Client: The target is a galectin from Diprotodontia: MPQNMYIQELDLHHGALIKIKGDILPNASVFKINLGKDQQKLGFHYNARFNYYGDLHTIICNDLSEARWGTEQRERNFPYVKGTTVEICISFEETAYKVTTHDGYEFTFPNRLQLEKLEFASFQGDFNVRKVDFD

The starting nanobody, numbered sequentially along its chain, is: QVQLVESGGGLVQAGGSLRLSCTASGRTDDIEFIAWFRQAPGKEREFLATVYFGTGATYYMDSVKGRFTISRDKGKNTVYLQMDSLKPEDTAVYYCTASLYSTPSKNYWGQGTQVTVSS

Modelled complex:
């Protein structure tokens, strides 16, 4: 089973850059990245689905506050191949999260919860984190 | 993919207690958390408390902390809301919601159970 990683007590402000290098499992179904205040308040939930409950090669982004999910955003570009090493870069900006992947594709997800800092990150599912850099 | 049924609502005098139940069926092994909400007439749904199935961690809104207790029965896929020292302001329809590890973009809701607190 892949090892979930939780990072607490981060102090990341607008302009921060989060760089993640990791290995997608050969039999991967889904992996997730969460950024927020804590497990209860996620300004950015990033859900990459290889084949999961009818979602094939789909990235779903959302936010979570007070046990309630917001409106999902689905991204058409899916840059991940099972069993490969990938790099994912997330820029935390005042109005949005900007995601850039190793293939150069980028998109944004709005900072709808208006978080001024990120204090929590997690990496879950079929993804083994090799390195996380905070700049 | 998960169904939730609330029960245990009813009419109670101020200062009294009720225990609500939320029973889950379907893909219950995929539940990440269950939470309780309430909706008074003319108001929006208000979050009350959460319990996480992996860790057992609980979280409460300040307005109910100390009076309400959320708990789960691992063997029955049931989550309880024990409500003590009830006030007329607690009158509302109470709902449980679930979030699954597999479908985090969706809340699954029960139909609700009415709680009425008379003065």
């Amino acid at each position: 089973m892949p090892q979930n990683m939780y990072i607490q007590e981060l102090d990341l402000h607008h302009g921060a850059l989060i760089k993640i290098k990791g290995d997608i499992l050969p039999n991967a179904s889904v992996f997730k990245i969460n950024l927020g205040k804590d497990q209860q308040k996620l300004g950015f939930h990033y859900n990459a689905r290889f084949n999961y409950y009818g979602d094939l090669h789909t990235i779903i982004c959302n936010d979570l506050s007070e046990a309630r999910w917001g409106t999902e955003q689905r991204e058409r570009n899916f840059p991940y191949v099972k069993g490969t090493t990938v790099e994912i870069c997330i820029s935390f900006e005042e109005t949005a999260y900007k995601v850039t992947t190793h293939d150069g594709y980028e998109f944004t997800f709005p900072n709808r919860l208006q978080l001024e800092k990120l204090e929590f990150a997690s990496f879950q599912g079929d993804f083994n984190v090799r390195k996380v850099d905070f700049d | 993919q998960v169904q939730l049924v609330e029960s245990g609502g009813g009419l109670v005098q101020a200062g009294g207690s009720l225990r609500l139940s939320c029973t889950a069926s379907g893909r219950t092994d995929d539940i990440e958390f269950i939470a309780w909400f309430r909706q008074a007439p003319g108001k929006e749904r208000e979050f009350l408390a959460t319990v996480y199935f992996g860790t057992g961690a609980t979280y409460y809104m300040d307005s109910v902390k100390g009076r309400f207790t959320i708990s789960r029965d691992k063997g029955k896929n049931t989550v309880y809301l024990q409500m003590d020292s009830l006030k007329p302001e607690d009158t509302a329809v109470y709902y449980c919601t679930a979030s699954l590890y597999s479908t985090p973009s969706k809340n699954y809701w029960g139909q609700g159970t009415q709680v009425t607190v008379s003065s």

Consultant: All structures here, and all verdicts on whether binding rises, falls or holds, are computed rather than measured.

Client: What does p.Phe33Ile + p.Tyr101Leu do? In the binder, Phe33 of CDR1 rests against target Leu64 and Ala67, and Tyr101 of CDR3 hydrogen-bonds through its backbone to target Lys32.

Consultant: Predicted affinity is lower, so the starting design remains the current lead. Ile33 only grazes target Leu64, while Leu101 lies against target Tyr53 and moves its backbone bond to target Arg49. Binder Ser99 and Asn107 lose their hydrogen bonds around target Trp69, and new contacts from binder Asp30 and Thr50 apparently fail to compensate. Isoleucine may be too short to replace the ring, though neither substitution is isolated.

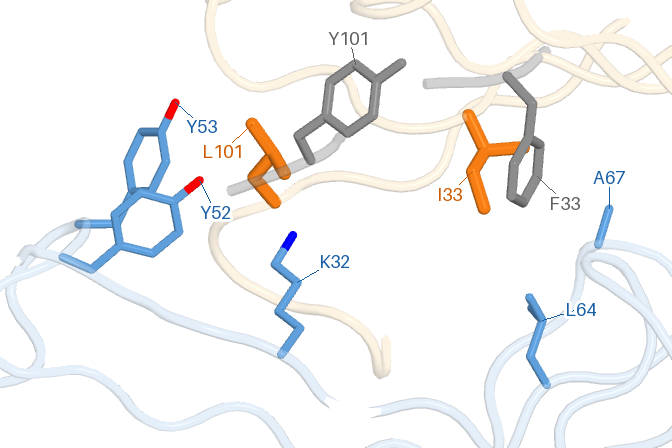
Binder p.Phe33Ile + p.Tyr101Leu near target Lys32, Tyr53, Leu64 and Ala67, with old side chains gray, new ones orange and target residues blue. Only one of the repeated predictions is pictured each time, with dashes for its possible hydrogen bonds; the discussion ignores those that don't recur across predictions.

Client: And p.Tyr59Phe? That CDR2 tyrosine sits against target Gln40.

Consultant: It is predicted to be tolerated, without displacing the current lead. Phe59 keeps the same contact, which suggests that the ring does the work and the hydroxyl is dispensable.

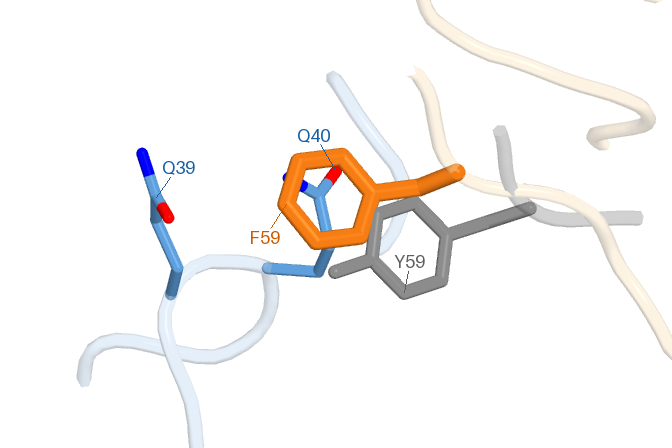
Binder p.Tyr59Phe beside target Gln39 and Gln40.

Client: What about p.Glu32Gln in CDR1, where the glutamate has no consistent contact with the target?

Consultant: Computed binding holds steady, and the current lead stays. Gln32 just brushes target Trp69, so the negative charge seems to matter little in this design.

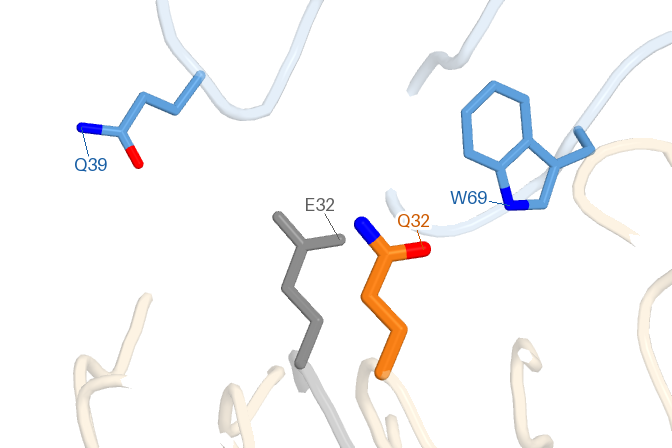
Binder p.Glu32Gln with target Gln39 and Trp69.

Client: How does p.Tyr52Asp + p.Ser102Tyr fare? Binder Tyr52, in CDR2, hydrogen-bonds to target Gln40 and the backbone of Gln39. Binder Ser102, in CDR3, touches target Tyr52 and Tyr53 and makes a backbone bond to target Arg49.

Consultant: The predicted effect is strongly negative, and both are dropped. The candidate has no reliable modelled placement, so there are no contacts to explain the result. Replacing a broad ring with a short, charged side chain could be costly, but so could the added bulk at 102.

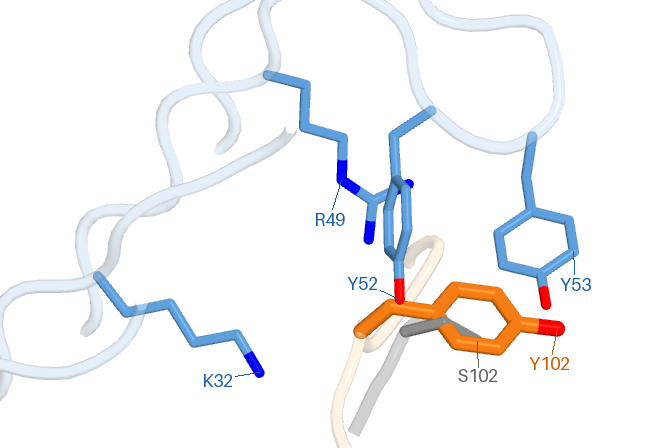
Binder p.Ser102Tyr, overlaid on the current lead's pose, with target Lys32, Arg49, Tyr52 and Tyr53.

Client: Binder Asn107, in CDR3, hydrogen-bonds to the backbone of target Ala67 and Trp69. What happens with p.Asn107Phe?

Consultant: Predicted affinity is about the same, so Asn107 stays. Phe107 lies along target Ala67, Arg68 and Trp69, and that packing probably repays the lost hydrogen bonds.

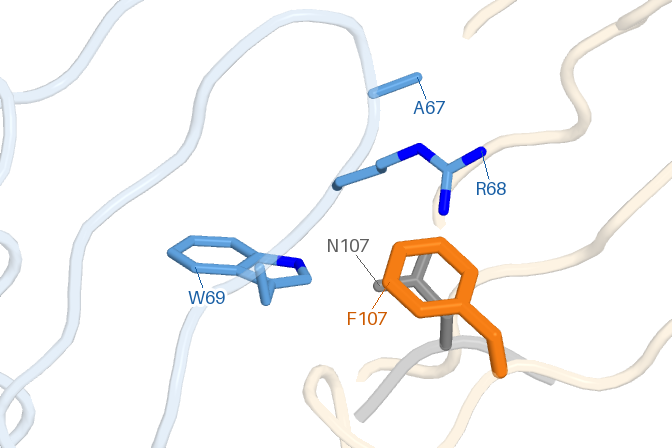
Binder p.Asn107Phe beside target Ala67, Arg68 and Trp69.

Client: Take p.Pro104Trp + p.Ser105Ile, both in CDR3. Pro104 nestles against target His45, Arg49 and Trp69, with a backbone bond to that tryptophan. Ser105 touches and hydrogen-bonds to target Glu72.

Consultant: The predicted effect is neutral, and neither is carried forward. Trp104 meets target Lys32, His45 and Trp69, while Ile105 contacts target Ile60 and bonds through its backbone to target Asn62. This stretch seems able to accept larger hydrophobic residues by trading one set of contacts for another.

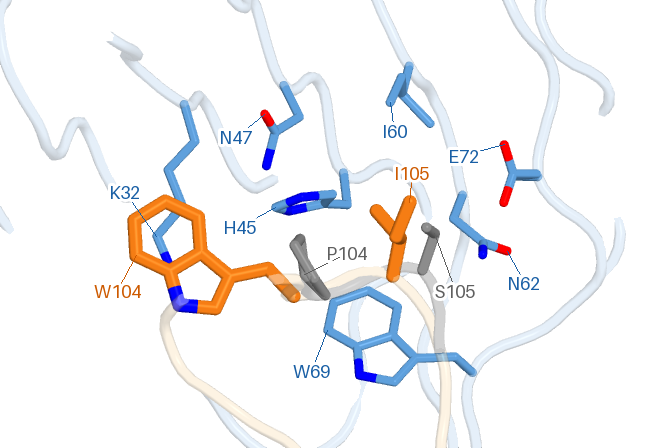
Binder p.Pro104Trp + p.Ser105Ile among target Lys32, His45, Ile60, Asn62, Trp69 and Glu72.

Client: What of p.Phe33Arg + p.Asn107Val? These replace the ring on target Leu64 and Ala67 and the amide bonded to the backbone of target Ala67 and Trp69.

Consultant: Computed binding goes down sharply, leaving the current lead in place. No dependable arrangement of the complex emerges, so any reason is conjecture. Arginine would bring charge to a nonpolar patch, and valine has neither asparagine's hydrogen bonding nor phenylalanine's broad surface.

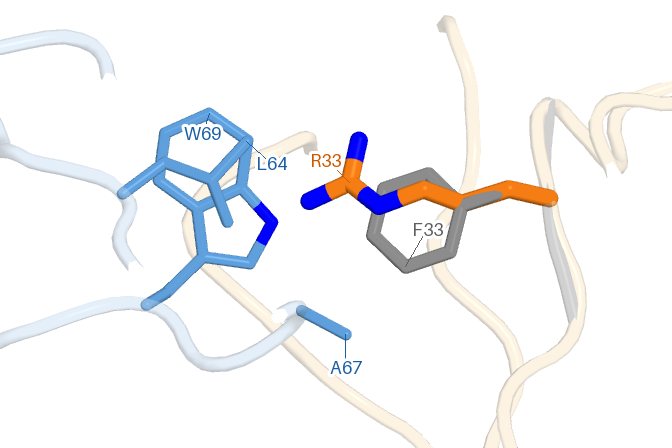
Binder p.Phe33Arg, overlaid on the current lead's pose, with target Leu64, Ala67 and Trp69.

Client: How about p.Asp30Glu + p.Tyr52Phe? Binder Asp30, in CDR1, only skims target Tyr52 and Tyr53, while binder Tyr52 has its hydrogen bonds to target Gln39 and Gln40.

Consultant: The pair is predicted to be advantageous, and this candidate becomes the current lead. Glu30 hydrogen-bonds to target Tyr52, plausibly thanks to its longer reach. Phe52 settles against both glutamines, and nearby binder Thr55 now touches target Tyr6 and Gln39, hydrogen-bonding to the latter. Losing the hydroxyl may let CDR2 seat differently, but the credit cannot be divided between the substitutions.

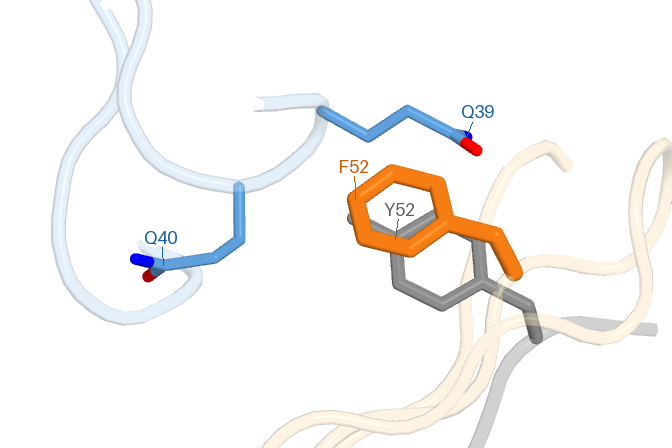
Binder p.Tyr52Phe beside target Gln39 and Gln40.

Client: In this current lead, binder Tyr59 lies across target Asp38, Gln39 and Gln40. What does p.Tyr59Ser do?

Consultant: Computed binding goes down, so the tyrosine is kept. Ser59 hydrogen-bonds to target Gln40 but gives up the ring's packing, and binder Thr55 loses its packing on target Tyr6 and Gln39. Binder Ser105 gains contact with target Asn62, yet a small polar residue seems a poor exchange for a ring that may also steady CDR2.

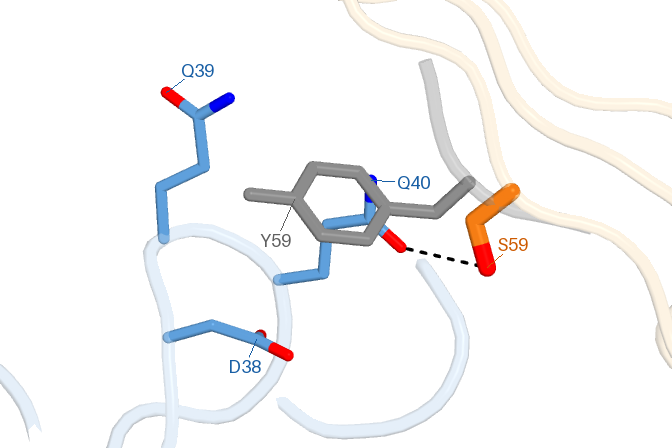
Binder p.Tyr59Ser with target Asp38, Gln39 and Gln40.

Client: And p.Glu30Arg + p.Tyr59Trp, replacing the glutamate bonded to target Tyr52 and that same ring on target Asp38, Gln39 and Gln40?

Consultant: Together they are predicted to be tolerated, and the current lead is unchanged. Arg30 leans on target Tyr53, which binder Arg27 no longer engages, and binder Ser102 loses contact with target Tyr52. Trp59 covers target Gln40. One arginine may be standing in for the other while position 59 stays aromatic, although opposing effects could be cancelling.

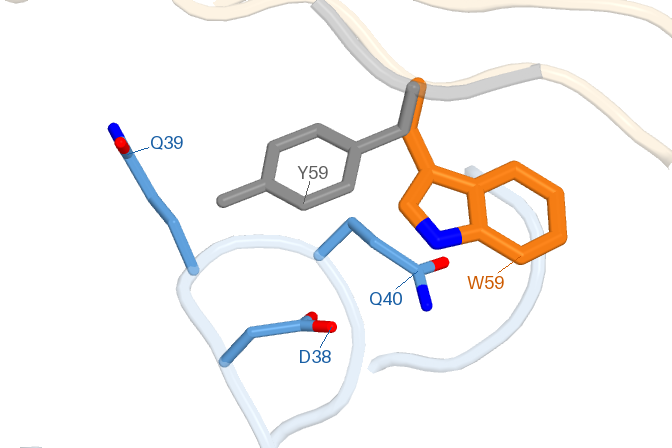
Binder p.Tyr59Trp with target Asp38, Gln39 and Gln40.

Client: What does p.Ser102Tyr do alone? The serine touches target Tyr52 and Tyr53, with its backbone bonded to target Arg49.

Consultant: Predicted affinity hardly moves, so it is not adopted. Tyr102 keeps the backbone bond and contacts target Val30, Tyr52 and Gly125. There appears to be room for a ring, which casts suspicion on p.Tyr52Asp in the earlier pairing, though the background design differs.

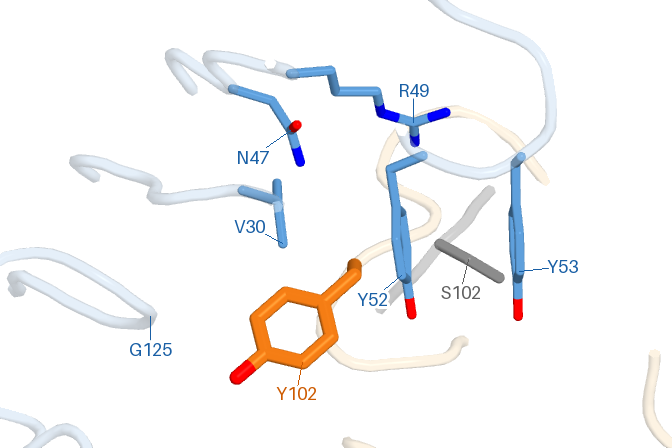
Binder p.Ser102Tyr among target Val30, Arg49, Tyr52, Tyr53 and Gly125.

Client: What about p.Tyr59Lys, at the ring spanning target Asp38, Gln39 and Gln40?

Consultant: That is predicted to be damaging, and Tyr59 stays. Lys59 touches only target Gln40 and forms no salt bridge with target Asp38. Binder Thr55 loses target Tyr6, although binder Ser102 gains a hydrogen bond to target Tyr53. With phenylalanine and tryptophan accepted here and serine and lysine disfavored, a flat aromatic face looks like the useful feature.

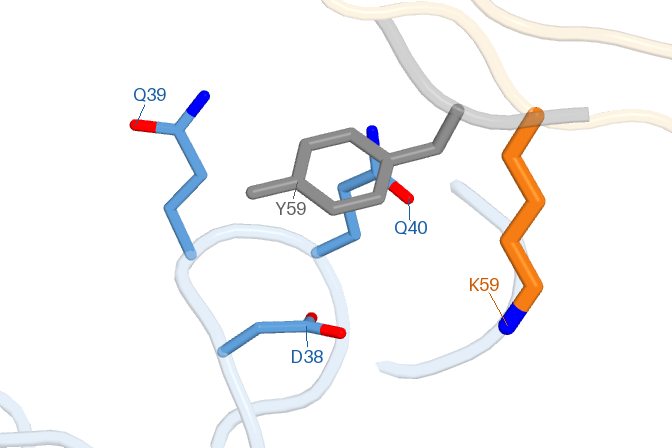
Binder p.Tyr59Lys with target Asp38, Gln39 and Gln40.

Client: And p.Ser102Phe, at the serine that touches target Tyr52 and Tyr53 and makes a backbone bond to target Arg49?

Consultant: Predicted affinity is higher, making this the current lead. Phe102 retains the backbone bond and fits among target Val30, Lys32, Tyr52, Gln124 and Gly125. Binder Thr103 adds a backbone bond to target Arg49, and binder Ser105 shifts its packing from target Glu72 to Asn62 and Trp69. The ring probably fills space that serine leaves empty, while tyrosine's hydroxyl may hinder such a close fit or be costly to bury.

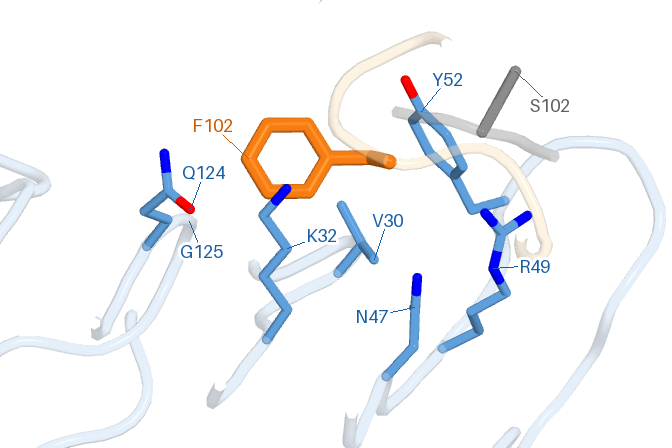
Binder p.Ser102Phe among target Val30, Lys32, Arg49, Tyr52, Gln124 and Gly125.

Client: How does p.Gly54Ile + p.Tyr101Leu turn out? Gly54, in CDR2, has no lasting target contact, and Tyr101 has its backbone bond to target Lys32.

Consultant: The predicted effect is positive, and both join the current lead. Ile54 lightly touches target Asn4, Tyr6 and Gln124, Leu101 preserves the backbone bond, and binder Thr103 loses its bond to target Arg49. These contacts do not clearly explain the gain. Since Leu101 can sit in an improved design, p.Phe33Ile becomes the likelier, though unproven, cause of the first candidate's decline.

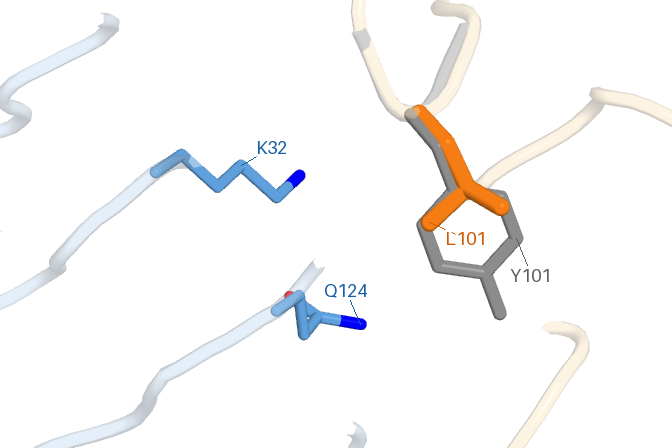
Binder p.Tyr101Leu with target Lys32 and Gln124.

Client: What happens with p.Phe102Val + p.Ser105Asp? Phe102 sits among target Val30, Lys32, Tyr52, Gln124 and Gly125, its backbone bonded to target Arg49. Ser105 touches target Asn62, Trp69 and Glu72, hydrogen-bonding to Asn62.

Consultant: Computed binding goes down, and the current lead stands. Val102 reaches only target Val30 and Tyr52, and its backbone bond moves to that tyrosine. Asp105 forms a salt bridge with target Arg49, hydrogen-bonds to target His45 and touches target Trp69. Binder Glu30 loses its bond to target Tyr52, and binder Pro104 its contact with target Arg49. The lost packing may outweigh the salt bridge, but either substitution could be responsible.

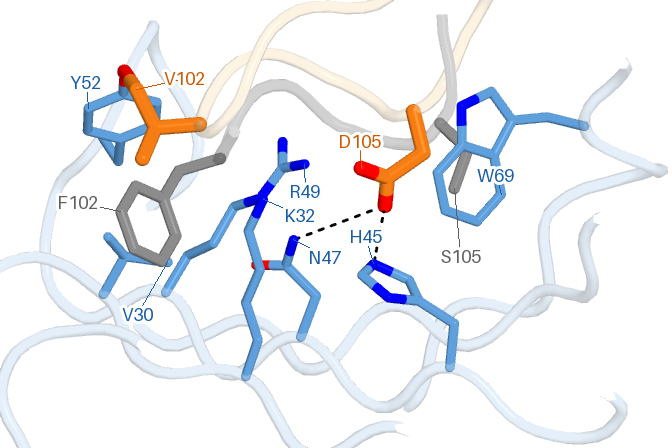
Binder p.Phe102Val + p.Ser105Asp among target Val30, Lys32, His45, Arg49, Tyr52 and Trp69.

Client: Which design is best overall?

Consultant: The one carrying p.Asp30Glu + p.Tyr52Phe + p.Gly54Ile + p.Tyr101Leu + p.Ser102Phe. Its predicted affinity is far higher than the starting design's, and its interface is modelled with confidence.

Its sequence is: QVQLVESGGGLVQAGGSLRLSCTASGRTDEIEFIAWFRQAPGKEREFLATVFFITGATYYMDSVKGRFTISRDKGKNTVYLQMDSLKPEDTAVYYCTASLLFTPSKNYWGQGTQVTVSS

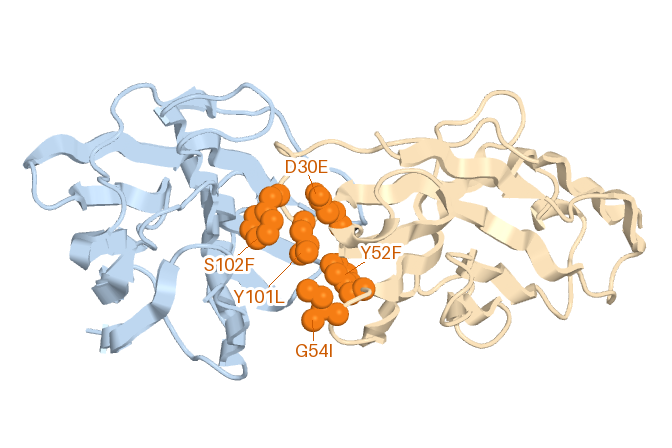
The final complex, with the target pale blue, the binder pale orange and the side chains that differ from the start as orange spheres.

Client: So what does this target want from a binder?

Consultant: The predictions favor aromatic packing supported by hydrogen bonds. The clearest preference is phenylalanine at binder 102, filling the space by target Val30, Lys32 and Tyr52. Target Gln39 and Gln40 suit rings at binder 52 and 59, with binder Thr55 alongside. The target's Leu64 to Arg68 stretch is covered by binder Phe33 and the framework's Phe37 and Phe47, the last two untested.

Among polar contacts, the best model has binder Arg27 bonding to target Tyr53, binder Glu30 to target Tyr52 and Tyr53, and binder Ser99 to target Trp69. Binder Glu32 forms a salt bridge with target Lys32, and binder 101 and 102 bond through their backbones. Ile54 with Leu101 is favored as a pair, while binder 104, 105 and 107 accept some larger hydrophobic residues without predicted gain.

The predictions argue against serine or lysine at binder 59 and, less certainly because the changes come in pairs, against giving up the ring at 33, 52 or 102. A new hydrogen bond or salt bridge does not appear to make up for that lost packing.